User: What chemical problem does this site on ClpS, the ATP-dependent Clp protease adapter protein from Alphaproteobacteria, pose for a binder?

Reply: Its strands, helices and loops mix greasy side chains with polar groups. A binder has to cover the former while giving the latter partners to replace the water it displaces. All structures and outcomes here are computed, and any statement about binding rests on a predicted interface score, not a measurement.

User: The target sequence is: MVNLDEYFPMYFNEKITMSEDENIDVSLATKATPKTKKPKMYKVILLNDDYTPMEFVVHILERYFGTTGSQAYELMMLVHQKGLAVVGVFSHDIAETKVMQVTELAQKHQHPLQCTMEKE

The starting design, a 72-residue helical minibinder, is: SKKAKRLLMKLQQKFNQFKVRAYRKKQKTKKGKKAMKIAQKGLKELDKIYMSGGSPKQMVKAFKKYKKLIKQ

A model of the two together, with the target as the first chain:
């Protein structure tokens, strides 16, 4: 049985009695919103396989998709468990660039990891 | 070359799109499972042709072969 209470070693107790002025509110909201043309957005999808190391997938997610370590791990687990997952949403040219970057890095490291995109 | 790489990625994306649709439809039928295996073989064959310095024509020929097999 694993003792989960010992798994959290981290704390920084930087206690500060400092008042930074944290009440600056500049509300820029409240535009009447006529229907505007929106750019087409694309889902970037990562597909599971049985050979790509989980650590590599986490690295991909951190480097190209703006996730943090725990979020990246959770997203990697989602890909593993569901067989695929959406890992980001971008405009067309950015999504293509992300797919290319993932594919090239996987090929460089000789991993069979597949990445694709589709309209949202 | 850059042209060959783009062709490789384009053809692989067509098989990847098929795999995404199959996953979402949960195609667990015998025919669906066979088609998924054929798509995976197609992906591997395209990589093999590219890594061995094969021509764009060879890549297109392999793509058409596996696409036809999937449609059966």
């Amino acid at each position: 049985m694993v003792n989960l209470d010992e798994y959290f070693p981290m704390y920084f107790n930087e206690k500060i009695t400092m008042s930074e002025d944290e009440n600056i509110d500049v509300s820029l909201a409240t535009k009447a919103t006529p229907k505007t043309k929106k750019p087409k957005m694309y889902k970037v999808i990562l597909l599971n396989d049985d050979y790509t190391p989980m650590e590599f997938v986490v690295h991909i997610l951190e480097r190209y998709f703006g996730t943090t370590g725990s979020q990246a791990y959770e997203l990697m687990m989602l890909v593993h468990q569901k067989g695929l997952a959406v890992v980001g949403v971008f405009s067309h040219d950015i999504a293509e660039t992300k797919v290319m970057q993932v594919t090239e890095l996987a090929q460089k490291h000789q991993h069979p990891l597949q990445c694709t995109m589709e309209k949202e | 070359s850059k042209k060959a790489k783009r062709l490789l990625m384009k053809l692989q994306q067509k098989f990847n799109q098929f795999k995404v649709r199959a996953y979402r439809k949960k195609q667990k039928t015998k025919k669906g499972k066979k088609a998924m295996k054929i798509a995976q073989k197609g992906l591997k064959e395209l990589d093999k042709i590219y890594m061995s310095g094969g021509s764009p024509k060879q890549m297109v020929k392999a793509f058409k072969k596996y696409k036809k097999l999937i449609k059966q």

The first candidate changes Leu8 to Gln in the binder's first helix. How does it fare?

Reply: It is about level with the start by the score. Leu8 has no lasting contact with the target, and glutamine only grazes target Gln107, apparently too little to matter. The start remains the running best.

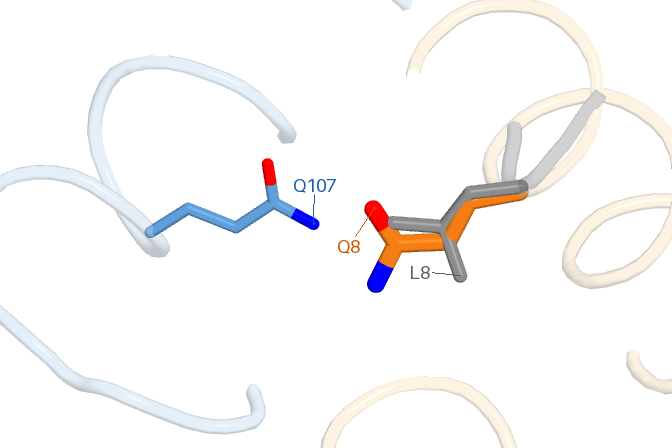
Leu8 to Gln near target Gln107, with the old binder laid onto the new pose, the old side chain gray, the new one orange and target residues blue. These views use one predicted model apiece and draw its polar contacts as dashes; a bond that most other predictions lack is treated as absent in the text.

User: What about Tyr23 to Lys, further along that helix?

Reply: This edit is predicted to weaken binding and is dropped. The tyrosine rests against target Leu84, whereas the lysine candidate cannot be placed reliably. A flexible, charged chain is probably a poor substitute for a broad ring over a leucine.

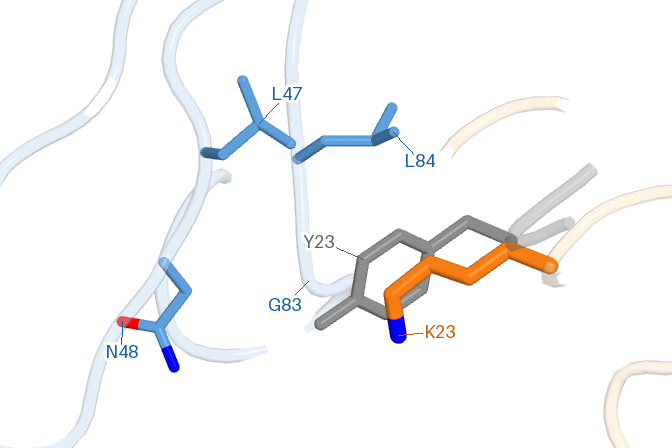
Tyr23 to Lys, laid onto the earlier pose, with target Leu47, Asn48, Gly83 and Leu84.

User: And Met51 to Lys, in the binder's second helix?

Reply: It is superior by the score and becomes the running best. Neither side chain keeps in touch with the target, so although the binder settles differently, the contacts do not explain the gain.

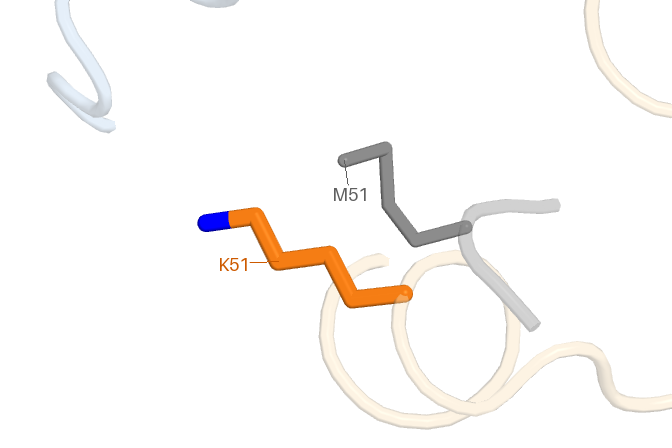
Met51 to Lys, with no target residue close enough to draw.

User: With Lys51 in place, what does Tyr23 to Arg do?

Reply: It is predicted to diminish binding sharply, so tyrosine stays. In the running best, the ring lies against target Lys82 and Leu84; with arginine, no dependable arrangement emerges. As with lysine, I infer that a long cation cannot stand in for the ring.

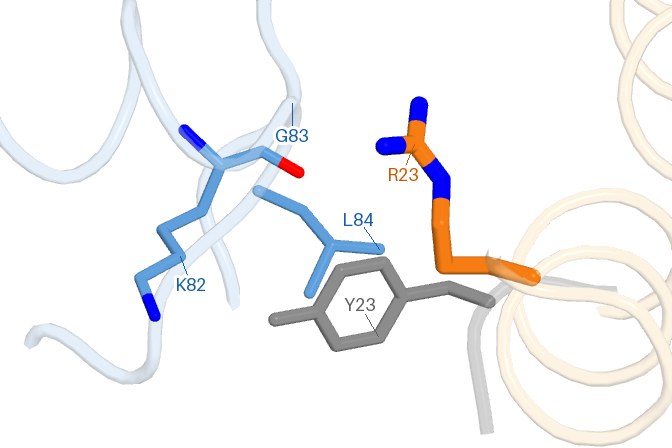
Tyr23 to Arg, laid onto the earlier pose, with target Lys82, Gly83 and Leu84.

User: How does Met9 to Phe, in the first helix, turn out?

Reply: The edit is predicted to strengthen binding greatly and joins Lys51 in the running best. Methionine touches Met100 and Thr103 on a target helix, and phenylalanine keeps both while reaching Val99. Its rigid, nonpolar ring plausibly covers this patch more fully. The binder also repositions, and its Lys44 gains a hydrogen bond to target Tyr51, which may contribute.

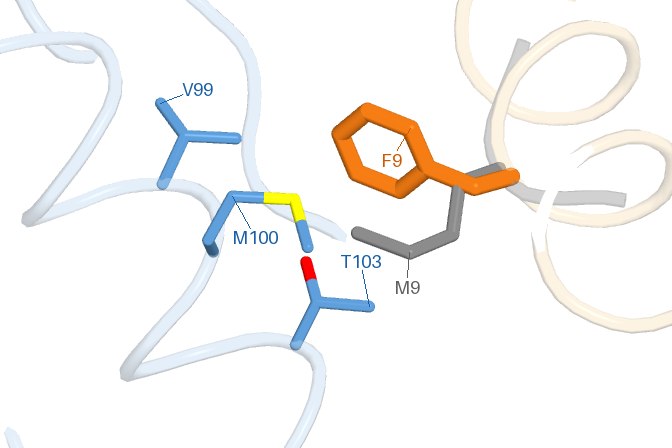
Met9 to Phe, with target Val99, Met100 and Thr103.

User: What happens with Leu43 to His, in the second helix?

Reply: By the score it is far inferior, and leucine stays. Both side chains lean on target Gln114, but the binder moves. Its Val20 gains contact with target Leu84, and its Tyr23 bonds to the backbone of target Lys82. Meanwhile, binder Asn16 leaves target Leu47, and binder Gln17 and Lys44 lose their hydrogen bonds to target Thr116 and Tyr51. The polar ring may seat the helices less favorably.

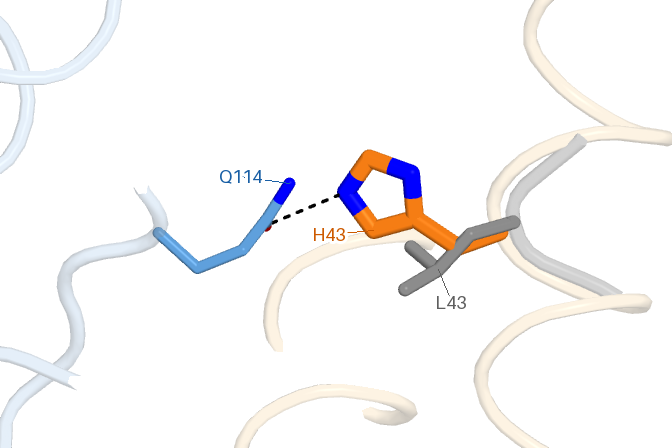
Leu43 to His beside target Gln114, with the old binder laid onto the new pose.

User: And Gln17 to Arg, in the first helix?

Reply: Binding is predicted to weaken, so the edit is discarded. Glutamine hydrogen-bonds to target Thr116 and the backbone of Met117, while arginine holds on to nothing in the altered pose. An amide can both donate and accept hydrogen bonds, which probably suits this strand better than a longer side chain that only donates.

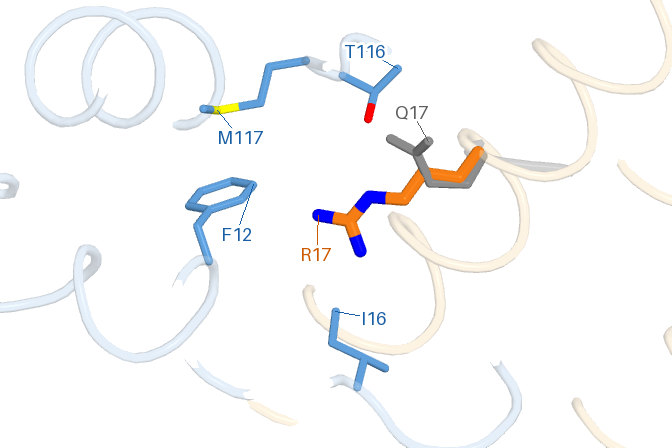
Gln17 to Arg near target Thr116 and Met117, with the old binder laid onto the new pose.

User: What is the outcome for Val20 to Pro, one turn later?

Reply: It is predicted to diminish binding severely and is not kept. Valine makes a hydrophobic contact with target Ile45, and the proline candidate has no trustworthy placement. Proline lacks the backbone hydrogen that a helix needs, so it probably distorts the binder's main contact surface.

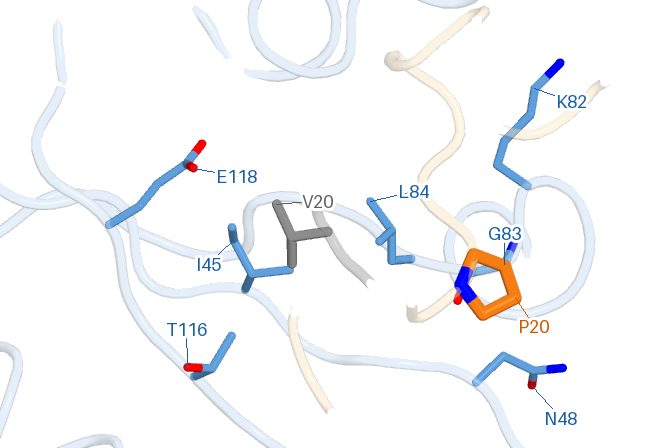
Val20 to Pro, laid onto the earlier pose, with target residues including Ile45, Leu84 and Thr116.

User: How does Phe9 to His compare?

Reply: It is far inferior by the score, and Phe9 stays. Of target Val99, Met100 and Thr103, histidine retains only Met100. The binder shifts, and its Lys44 loses the bond to target Tyr51. This smaller, more polar ring seems ill suited to a largely greasy patch.

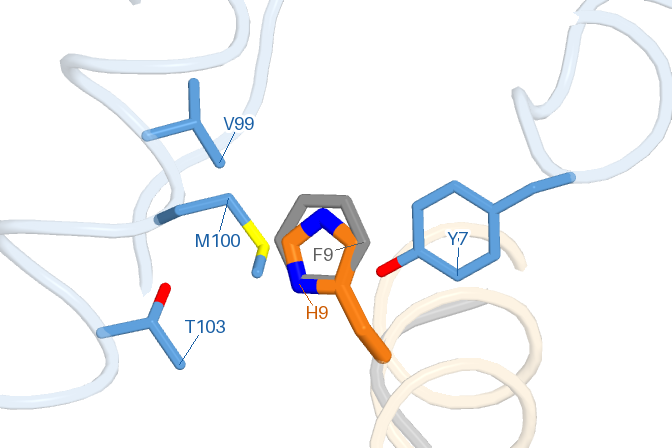
Phe9 to His near target Tyr7, Val99, Met100 and Thr103, with the old binder laid onto the new pose.

User: What about Gln12 to Ala, also in the first helix?

Reply: The edit is predicted to weaken binding greatly and is dropped. Glutamine only brushes target Thr103, Gln107 and Gln114, yet with alanine the complex becomes uncertain. It may help fill the space among those polar residues, but such light contacts do not account for so large a loss.

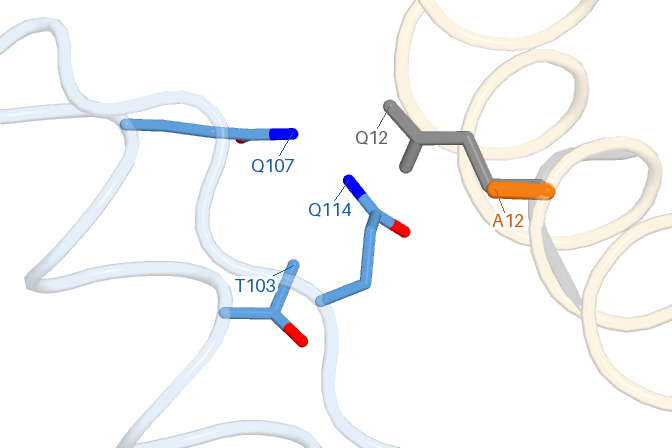
Gln12 to Ala, laid onto the earlier pose, with target Thr103, Gln107 and Gln114.

User: And Phe9 to Trp?

Reply: It is far inferior by the score, so the running best stands. Tryptophan touches target Met100 and Thr103 but misses Val99. As the binder moves, its Lys5 gains a salt bridge to target Glu104, and its Lys44 loses the bond to target Tyr51. Of the four residues seen at this position, only phenylalanine reaches Val99, suggesting that fit matters more than bulk.

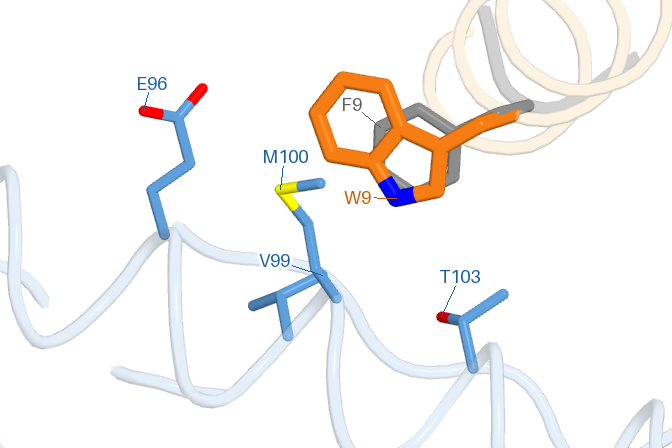
Phe9 to Trp, with target Glu96, Val99, Met100 and Thr103.

User: What does Lys19 to His, in the first helix, do?

Reply: It is predicted to boost binding greatly and enters the running best alongside Phe9 and Lys51. Both side chains lie against target Leu47, but a compact, mostly neutral ring may suit leucine better than a charged chain does. In the adjusted pose, binder Tyr23 hydrogen-bonds to the backbone of target Lys82, and binder Arg24 no longer sits near the like charge of target Lys43. Either could help, though binder Asn16 loses contact with target Leu47.

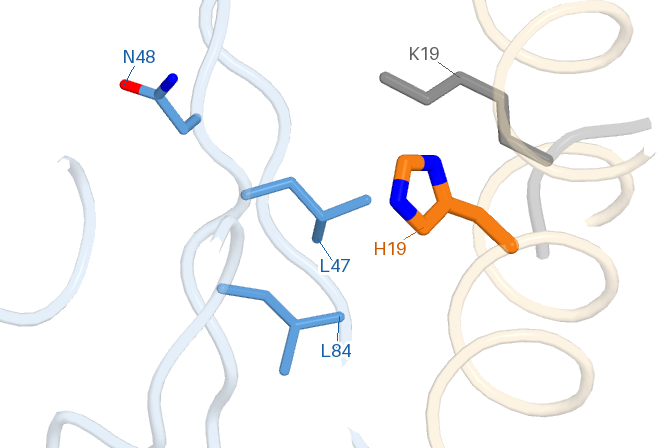
Lys19 to His, with target Leu47, Asn48 and Leu84.

User: How does Tyr23 to Arg fare with His19 present?

Reply: Binding is predicted to weaken sharply, and tyrosine is retained. The tyrosine covers target Leu84 and bonds to the Lys82 backbone. In a changed pose, arginine touches target Leu47 and Leu84 and bonds to the backbones of Asn48 and Gly83. New contacts do not guarantee a gain, and all the substitutions here suggest that a neutral ring fits better than a cation.

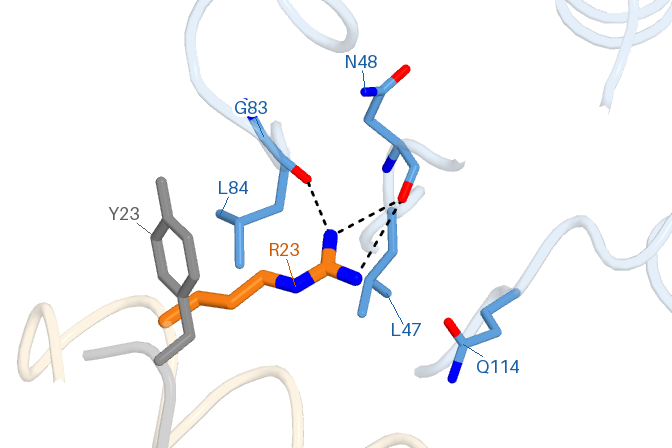
Tyr23 to Arg near target Leu47, Asn48, Gly83 and Leu84, with the old binder laid onto the new pose.

User: What about Tyr50 to Met, in the second helix?

Reply: By the score this candidate is far inferior, and it is set aside. Tyrosine has no persistent target contact, and methionine just skims target Gln107. The binder resettles, its Gln12 bonding to target Gln114 and its Val20 meeting target Leu84, while its Gln17 trades a hydrogen bond to target Thr116 for simple contact. Tyr50 may support the binder's own shape, but the contacts leave the cause unclear.

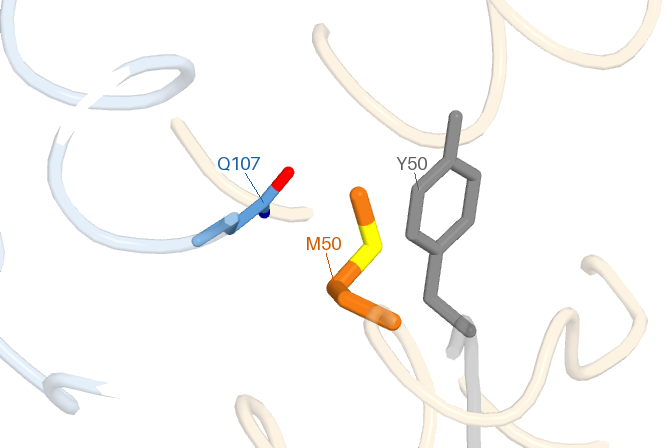
Tyr50 to Met near target Gln107, with the old binder laid onto the new pose.

User: And Asp47 to Ser, in the same helix?

Reply: It is predicted to leave binding about unchanged, so Asp47 stays. Neither residue engages the target consistently. Elsewhere, binder Gln12 bonds to target Gln107, binder Gln40 bonds to the backbone of target Asn48, and binder Tyr23 leans on target Lys82, all without clear benefit.

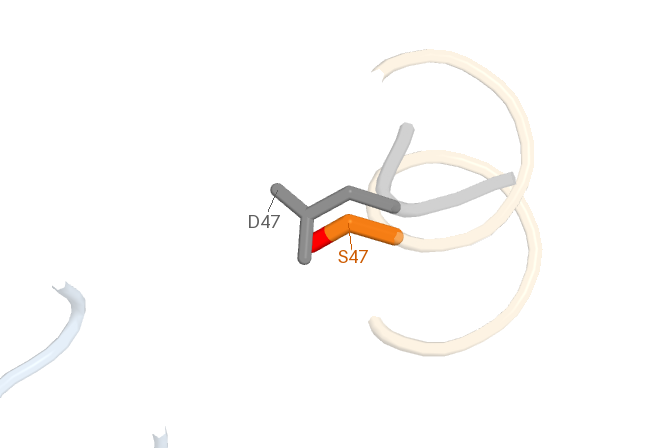
Asp47 to Ser, with no target residue close enough to draw.

User: How does Asn16 to Ala, in the first helix, turn out?

Reply: It is predicted to diminish binding greatly and is not carried forward. Asparagine hydrogen-bonds to target Gln114 and nestles against both it and Thr116; alanine keeps only the Thr116 contact. The binder shifts, and its Val20 leaves target Ile45. A salt bridge from binder Lys5 to target Glu104 and a hydrogen bond from binder His19 to target Gln114 do not compensate. The small amide probably helps hold the helix in register.

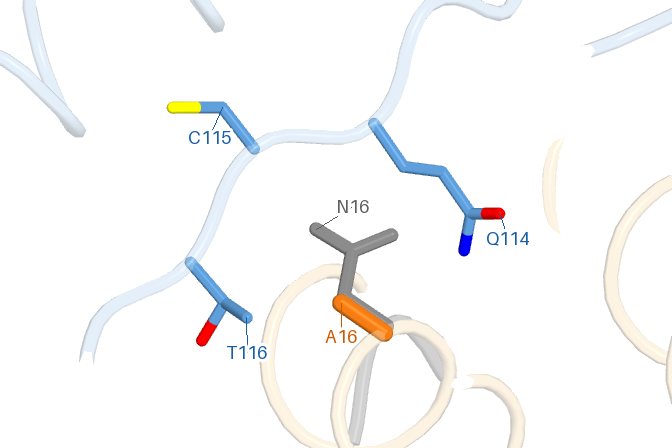
Asn16 to Ala near target Gln114, Cys115 and Thr116, with the old binder laid onto the new pose.

User: Which design is best overall?

Reply: The one carrying Met51 to Lys, Met9 to Phe and Lys19 to His. It is far superior to the start by the score, and its interface is predicted with confidence.

Its sequence is: SKKAKRLLFKLQQKFNQFHVRAYRKKQKTKKGKKAMKIAQKGLKELDKIYKSGGSPKQMVKAFKKYKKLIKQ

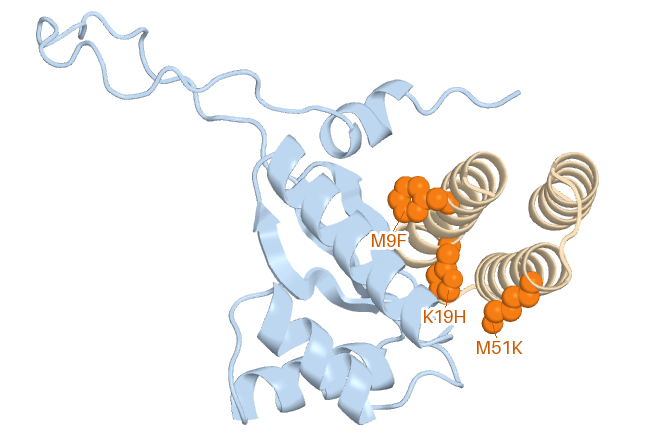
The whole final complex, with the target pale blue, the binder pale orange and side chains that differ from the start as orange spheres.

User: What does this target want from a binder?

Reply: The predictions favor an unbroken helix with a polar middle flanked by rings and nonpolar contacts. At one end, binder Phe9 fits among target Tyr7, Phe8, Val99, Met100 and Thr103. In the middle, the amides of binder Gln13, Asn16 and Gln17 hydrogen-bond along target Gln114 to Met117, although Gln13 is never varied. At the other end, binder His19, Val20 and Tyr23 cover target Leu47, Ile45 and Leu84, respectively.

Binder Arg24 pairs with target Glu118, and the second helix sets Leu43 against target Gln114 and Lys44 against target Tyr51. The predictions also favor binder Gln12, Tyr50 and Lys51 despite little or no direct contact.

They argue against histidine or tryptophan at binder position 9, alanine at 12 or 16, long cations at 17, 19 or 23, proline at 20, histidine at 43 and methionine at 50.